A tyrosine on one of the target's helices sits amid this binding site, with an arginine, a histidine and a methionine on neighbouring turns. The target is the methylated-DNA-[protein]-cysteine S-methyltransferase DNA binding domain-containing protein of Tuwongella immobilis, possibly a single domain of it. Every structure and outcome here is a computed prediction, and no binding has been measured.

Target sequence: MFRVRNDGESNYDRIKRDVLAIVRDIPAGKVTTYAAIGAALDVMPRHVAYLLAMLTDLEQDDLPWYRVVGLAGKLSTTNPIRAGKQRAFLEAEGISFRGKWQIDAFDLVFFPIAPAAE

The starting design is a 92-residue minibinder: DRFRREVLRLLRRYKRKLLRRIKNEKVRERIREFFKRMERLLRAGAGFDDYNDVFFDFFENNADFDSEERDEVFVELVKLMKEIQDLFAKRQ

This is the structural model for those sequences.
Amino acid sequence: MFRVRNDGESNYDRIKRDVLAIVRDIPAGKVTTYAAIGAALDVMPRHVAYLLAMLTDLEQDDLPWYRVVGLAGKLSTTNPIRAGKQRAFLEAEGISFRGKWQIDAFDLVFFPIAPAAE
Amino acid sequence: DRFRREVLRLLRRYKRKLLRRIKNEKVRERIREFFKRMERLLRAGAGFDDYNDVFFDFFENNADFDSEERDEVFVELVKLMKEIQDLFAKRQ
Repeated sequence: MFRVRNDGESNYDRIKRDVLAIVRDIPAGKVTTYAAIGAALDVMPRHVAYLLAMLTDLEQDDLPWYRVVGLAGKLSTTNPIRAGKQRAFLEAEGISFRGKWQIDAFDLVFFPIAPAAE
Repeated sequence: DRFRREVLRLLRRYKRKLLRRIKNEKVRERIREFFKRMERLLRAGAGFDDYNDVFFDFFENNADFDSEERDEVFVELVKLMKEIQDLFAKRQ
């Protein structure tokens, strides 16, 4: 997983491209989890979280990074300022919260990720 | 040069911080190996993408960690990676 053949693209770059392609396709008003993306790509959820945490400002402006949350709809609070932005973006898309960092009725807004088919 | 000194200072600071808090000897050895690989990349003049690979490799095997220990190490190493990323961005 962490090692790929040296064909001009690092393992990190390949995984990042695949994660961002999935994230770009998450519909407005829906969310998915780091675990769901990880399962589809055979990547640890923590690595998915890292990739999204390391996005540049331009990348953050270009894709809906905020639609990826933790298990059961819990927002990551490792960076509280980012968590606040994430909640605000999700609320603007009609997602309700129960308490500070927990998406209400998570099952109704969950967007499943199909496993890599081939 | 100044870039190398700043990154090396960050590596040593975070290594010291983590080893002060982590007492599990297997995890401490993993931490030492992580920083050894990072210093090797620094000496080789590697780009930031190579540093990301070292980060990924470190967290591929979680068998030695308890969950609190893993979370603490993860949070600190993400902070380190952000600071290194910022230094690369300023270097241009």

The binder meets the site with helices 3 and 4. Helix 3 faces target Y12 and H47, helix 4 faces target R46, and both reach target Y50 and M54. Each candidate mutates the running best, initially the starting design, and is compared with it.

## Candidate 1: positions 52 and 74

With N52→R and F74→Y, the design is expected to be a much weaker binder. Binder N52, on helix 3, normally touches target Y12 and hydrogen-bonds to target Y50, while F74, on helix 4, lies against target R46. The mutant has no reliably modelled pose. Arginine may be too long for the space, but either mutation could be responsible.

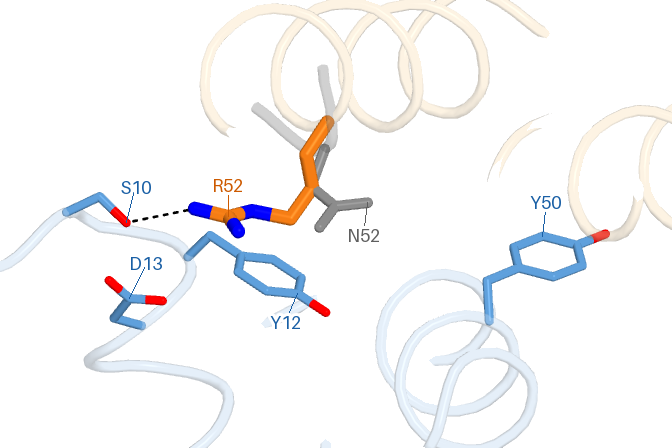
N52→R near target S10, Y12, D13 and Y50, with the old side chain gray, the new one orange and target residues blue. Here and below, any dashes link polar atoms that lie close in one sampled model; the discussion ignores those that don't recur across predictions.

## Candidate 2: positions 48 and 60

F48→Y and E60→D, both on helix 3, give what is expected to be a far weaker binder. In the running best, F48 rests on target M54 and E60 reaches target M1 and H47. One mutation adds a hydroxyl at a nonpolar contact and the other shortens an acid's reach. The predicted arrangement is too uncertain to show which matters.

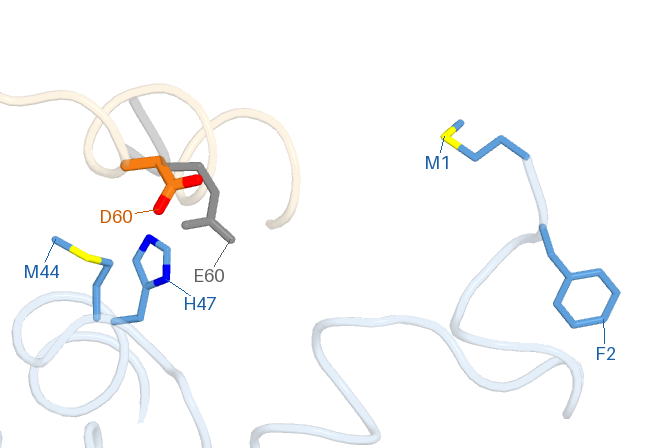
E60→D with target M1, F2, M44 and H47.

## Candidate 3: positions 52 and 74

Pairing N52→A with F74→Y is also expected to make a much weaker binder. Alanine still touches target Y12 but cannot hydrogen-bond to target Y50, and binder Y74 meets that tyrosine instead of target R46. The pose shifts, costing binder F56 its backbone hydrogen bond to target H47 and binder R70 its contact with target R46. The missing polar group and the added hydroxyl are both plausible causes.

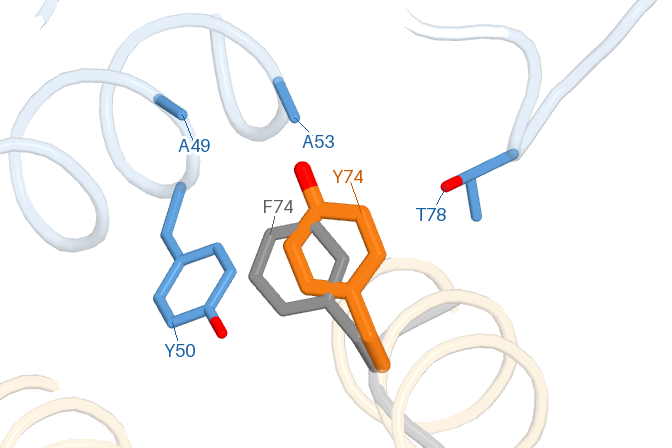
F74→Y with target A49, Y50, A53 and T78, the old binder overlaid on the new pose.

## Candidate 4: positions 81 and 85

M81→L and Q85→F on helix 4 yield a far weaker expected binder. Binder M81 spans target Y50 and M54, and binder Q85 touches M54 and hydrogen-bonds to its backbone. Phenylalanine cannot make that side-chain bond, and leucine is less adaptable than methionine. These explanations stay tentative because the mutant finds no dependable placement.

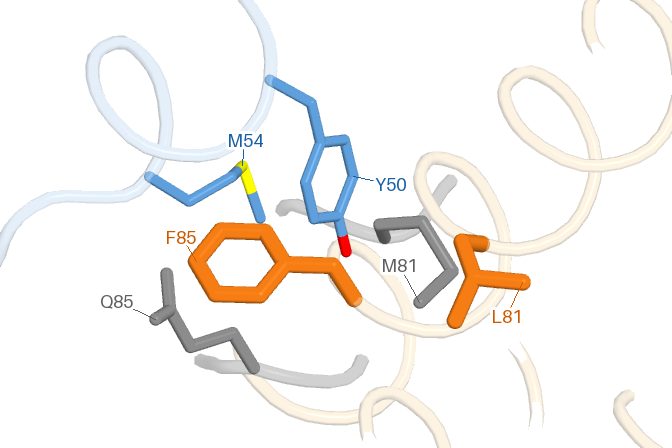
M81→L and Q85→F beside target Y50 and M54.

## Candidate 5: positions 52 and 55

A much weaker binder is expected from N52→D with F55→L. Both helix 3 residues originally engage target Y50, N52 by a hydrogen bond and F55 with its ring. The mutations put a charge beside that tyrosine and shrink the nonpolar surface against it, but no trustworthy complex emerges to separate the effects.

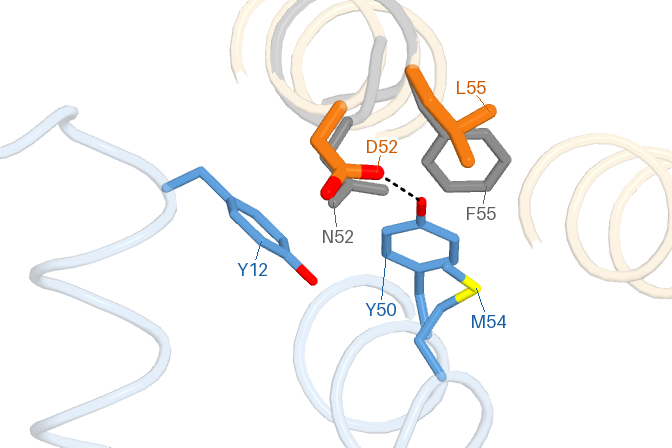
N52→D and F55→L with target Y12, Y50 and M54.

## Candidate 6: positions 47 and 70

The candidate carrying G47→P and R70→L is expected to be a stronger binder and becomes the running best. Binder R70, on helix 4, holds a positive charge close to target R46. Leucine keeps the contact and presumably relieves the repulsion. Binder S67 gains a backbone hydrogen bond with R46, while binder V78 leaves target Y50. Binder position 47 has no steady target contact before or after, but proline may stiffen its loop and share the credit.

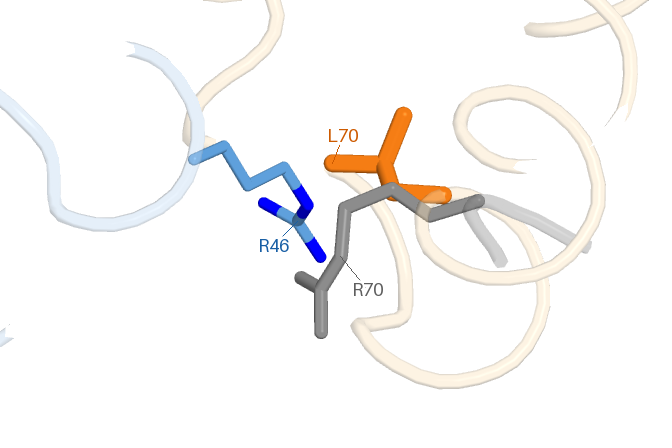
R70→L beside target R46.

## Candidate 7: position 56

F56→I alone is expected to give a far weaker binder. From helix 3, the phenylalanine reaches among target Y12, I15, H47, Y50 and L51. Isoleucine loses I15, L51 and the backbone hydrogen bond to H47, suggesting that it is too short to fill this pocket. Binder S67 also loses its bond to target R46, and a new one from binder K82 to the backbone of target A53 does not compensate.

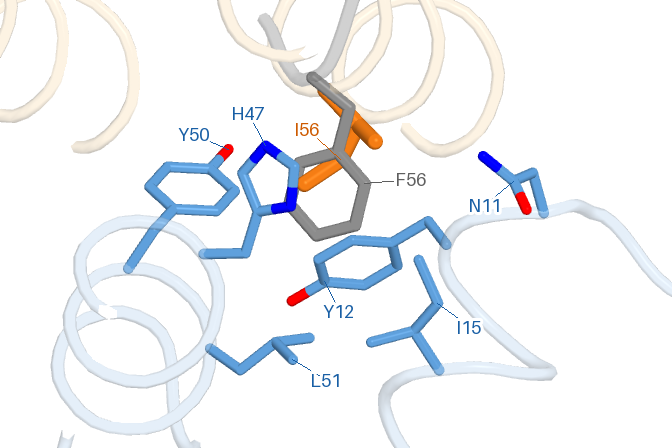
F56→I among target N11, Y12, I15, H47, Y50 and L51.

## Candidate 8: position 56

F56→Y likewise leaves a much weaker expected binder. Tyrosine keeps target Y12 and H47, including the backbone hydrogen bond, and picks up target M1, but loses target I15, Y50 and L51. The bond from binder S67 to target R46 goes too. An aromatic ring is evidently not enough, probably because the pocket's nonpolar interior accommodates a hydroxyl poorly.

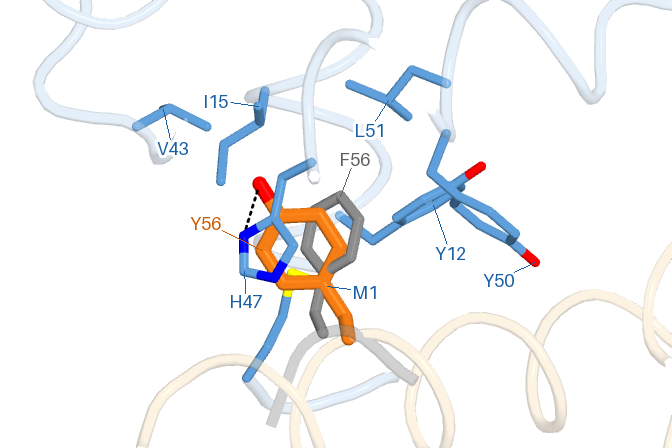
F56→Y among target M1, Y12, I15, V43, H47, Y50 and L51.

## Candidate 9: positions 49 and 83

Together, D49→S and E83→D are expected to make a stronger binder, and both carry forward. Binder D49, on helix 3, sits near the like charge of target D13, whereas neutral serine only grazes target S10 and D13. Binder D53 and K82 gain hydrogen bonds to the backbones of target Y12 and A53, respectively, and binder V78 regains target Y50, although binder F56 loses its backbone bond. Relieved repulsion is the likelier explanation, since position 83 on helix 4 has no lasting target contact, but neither mutation is tested alone.

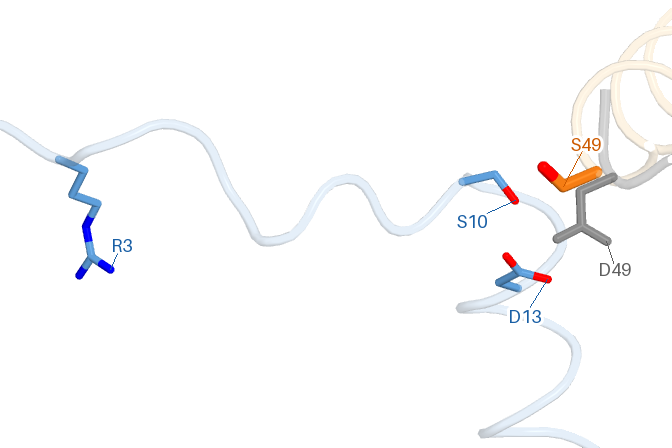
D49→S near target R3, S10 and D13.

## Candidate 10: positions 70 and 82

L70→F with K82→E on helix 4 is expected to produce a far weaker binder. Phenylalanine only skims target R46, where leucine sits snugly. Glutamate loses lysine's hydrogen bond to the backbone of target A53 and merely brushes target M54 and N79. Binder E60 also loses target M44 and its bond to target H47, and binder F74 leaves target Y50, so the loosening seems widespread.

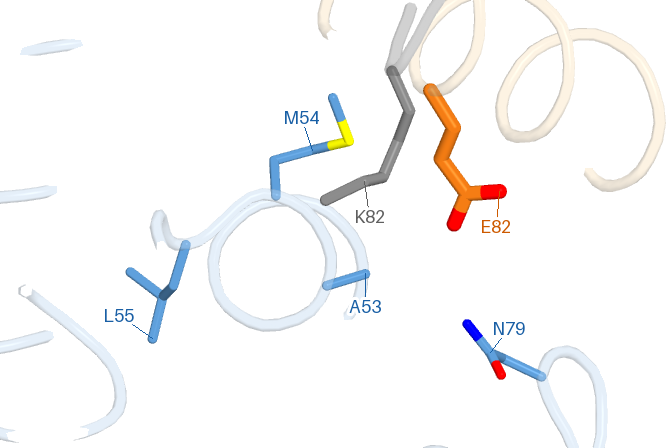
K82→E with target A53, M54, L55 and N79.

## Candidate 11: position 55

On its own, F55→H gives a much weaker expected binder. The phenylalanine lies against target Y50, and with histidine the complex can no longer be modelled convincingly. The smaller, more polar ring probably makes a poor substitute at this hydrophobic contact.

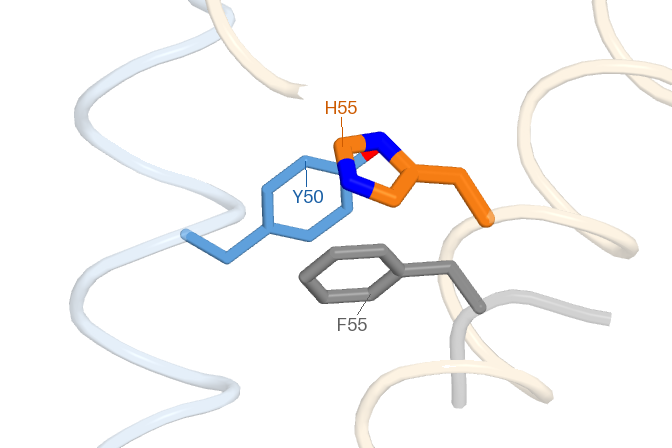
F55→H beside target Y50.

## Candidate 12: positions 48 and 56

A far weaker binder is expected after F48→I and F56→G. These remove the ring against target M54 and the whole side chain in the pocket around target I15 and L51, and no credible binding arrangement remains. Given the other results at position 56, glycine could account for this alone, so isoleucine at 48 cannot be judged.

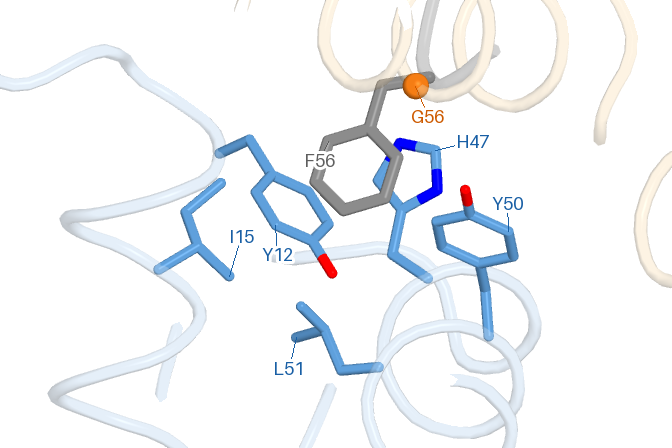
F56→G with target Y12, I15, H47, Y50 and L51, the variant overlaid on the earlier design's pose.

## Candidate 13: position 55

F55→M is expected to be about as strong a binder as the running best, and is not kept. Methionine preserves the contact with target Y50, suggesting that nonpolar bulk matters more here than aromaticity. Binder F59 gains target H47 and Y50, and binder F56 recovers its backbone bond. In exchange, binder E60 loses target M44 and its bond to H47, and binder F74 loses Y50.

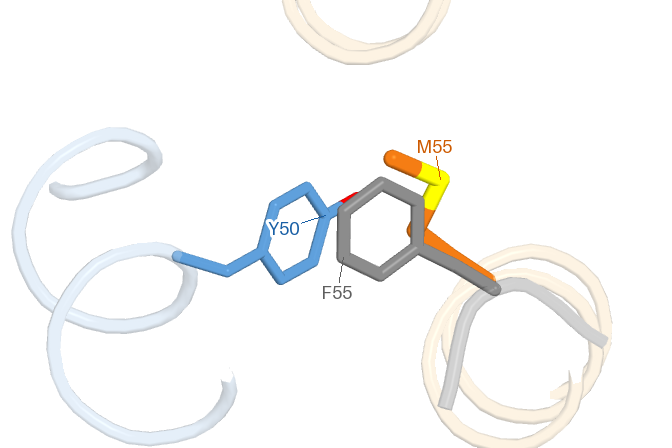
F55→M beside target Y50.

## Candidate 14: positions 55 and 70

Combining F55→Y and L70→M is expected to make a much weaker binder. Tyrosine still meets target Y50, but methionine fails to hold leucine's contact with target R46. Binder E60 also slips off target M44, and binder F74 off target Y50. Losing the arginine contact may contribute, as may the new hydroxyl.

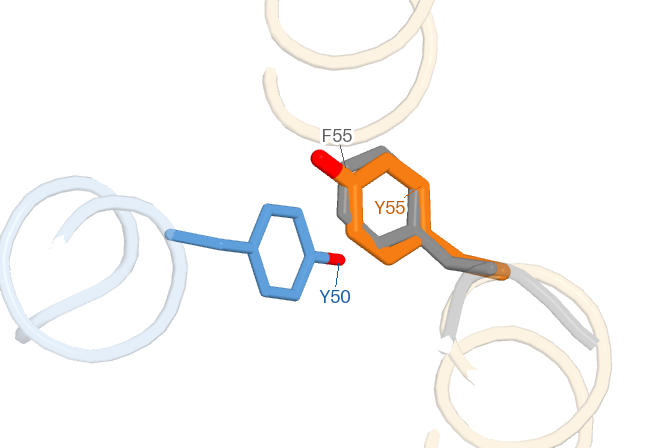
F55→Y beside target Y50.

## Candidate 15: positions 63 and 81

A63→V and M81→W result in a far weaker expected binder. Binder A63 is a loop residue only lightly touching target M44, whereas M81 fits against target Y50 and M54. Tryptophan may overcrowd that space, but the mutant's position is too uncertain to confirm this or to clear the valine.

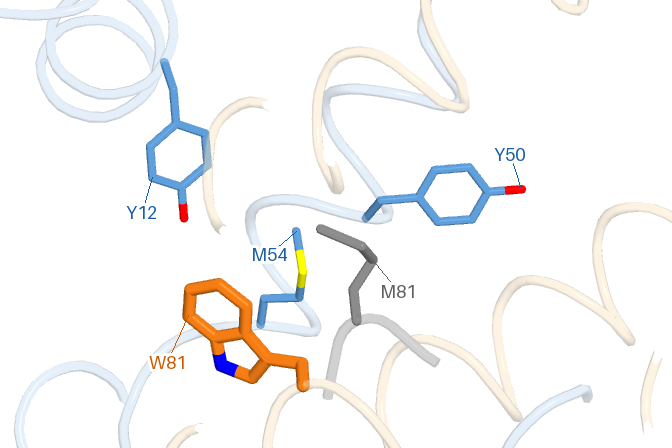
M81→W with target Y12, Y50 and M54.

## Candidate 16: positions 67 and 81

With S67→E and M81→V on helix 4, a weaker binder is expected. Glutamate trades serine's backbone hydrogen bond with target R46 for a salt bridge, while the shorter valine keeps target Y50 but misses target M54. Binder F48, F59 and E60 lose target M54, R46 and M44, respectively, though binder F56 regains its backbone bond. The lost packing may outweigh the new charge pair.

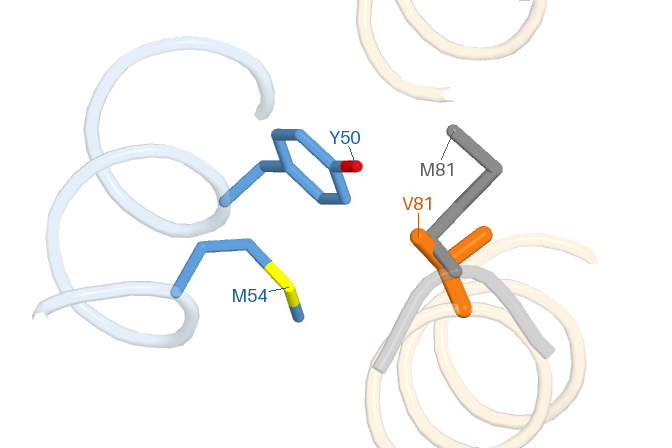
M81→V beside target Y50 and M54.

## Candidate 17: position 52

N52→S is expected to be a stronger binder and takes over as the running best. Serine keeps the contact with target Y12 and the hydrogen bond to target Y50, and now also nestles against Y50, although binder V78 loses touch with it. A small neutral hydroxyl seems to allow a closer fit while preserving the bond. Arginine, alanine and aspartate, each tried with another mutation, do not offer that combination.

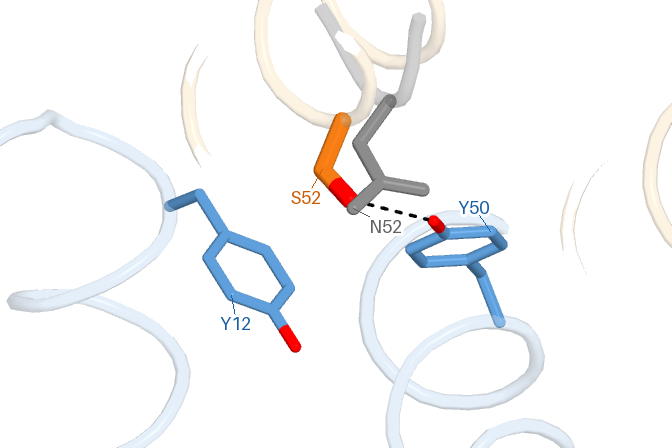
N52→S with target Y12 and Y50.

## Candidate 18: positions 67 and 75

S67→E plus V75→I gives a weaker expected binder. Binder S67 now only grazes target R46, and glutamate again forms a salt bridge there. Isoleucine, also on helix 4, keeps valine's contact with target T78. Binder F56 regains its backbone bond, but binder F59 loses target R46, E60 its bond to target H47, and F74 target A49. The salt bridge may come at its neighbours' expense.

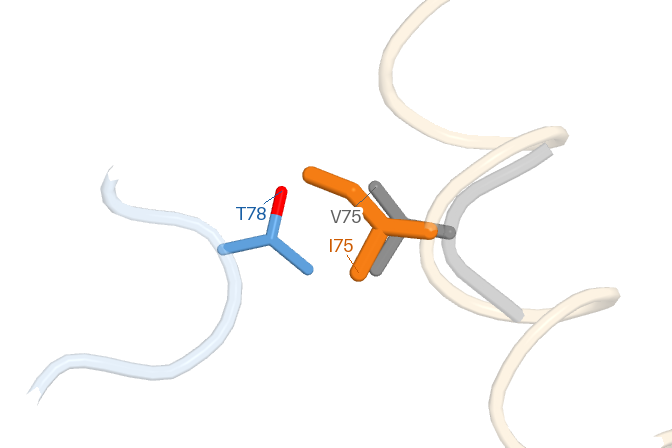
V75→I beside target T78.

## Candidate 19: positions 44 and 67

A44→E with S67→E is expected to be a much weaker binder. Binder position 44, on helix 2, makes no steady target contact in either form. E67 bridges to target R46 once more, while binder E60 loses target H47 altogether. S67→E is never isolated, but all its candidates lose some E60 contact and fare worse. The contacts do not clearly explain the size of this drop.

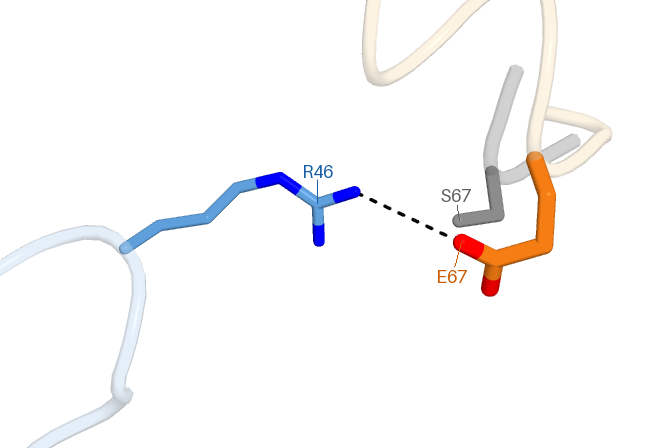
S67→E beside target R46.

## The resulting design

The overall best is candidate 17, carrying G47→P, D49→S, N52→S, R70→L and E83→D. It is expected to be a far stronger binder than the starting design, and its interface is confidently modelled.

Final sequence: DRFRREVLRLLRRYKRKLLRRIKNEKVRERIREFFKRMERLLRAGAPFSDYSDVFFDFFENNADFDSEELDEVFVELVKLMKDIQDLFAKRQ

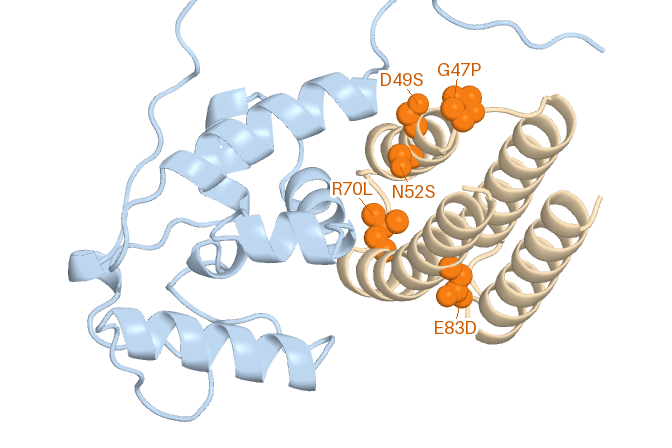
The final complex, with the target pale blue, the binder pale orange and side chains that differ from the start as orange spheres.

## What the target wants

The predictions favor phenylalanine at binder position 56, filling the pocket formed by target Y12, I15, H47, Y50 and L51, where both isoleucine and tyrosine fall well short. Around target Y50, they favor a small neutral hydrogen-bonding residue at binder 52 and phenylalanine or methionine at 55, with histidine there best avoided.

Binder F48, M81, K82 and Q85 cover target M54, with M81 also reaching Y50 and Q85 bonding to the target backbone. Binder E60 holds target M44 and H47, and F74 spans target R46, A49 and Y50. Every candidate altering these residues fares worse, though always with paired mutations, so keeping them is a cautious default.

Like charges appear best avoided, with serine at binder 49 near target D13 and leucine at 70 beside target R46. That arginine already has a salt bridge to binder D71 and nonpolar company from F59, L70 and F74. The predictions favor preserving this arrangement over adding another acid at binder position 67.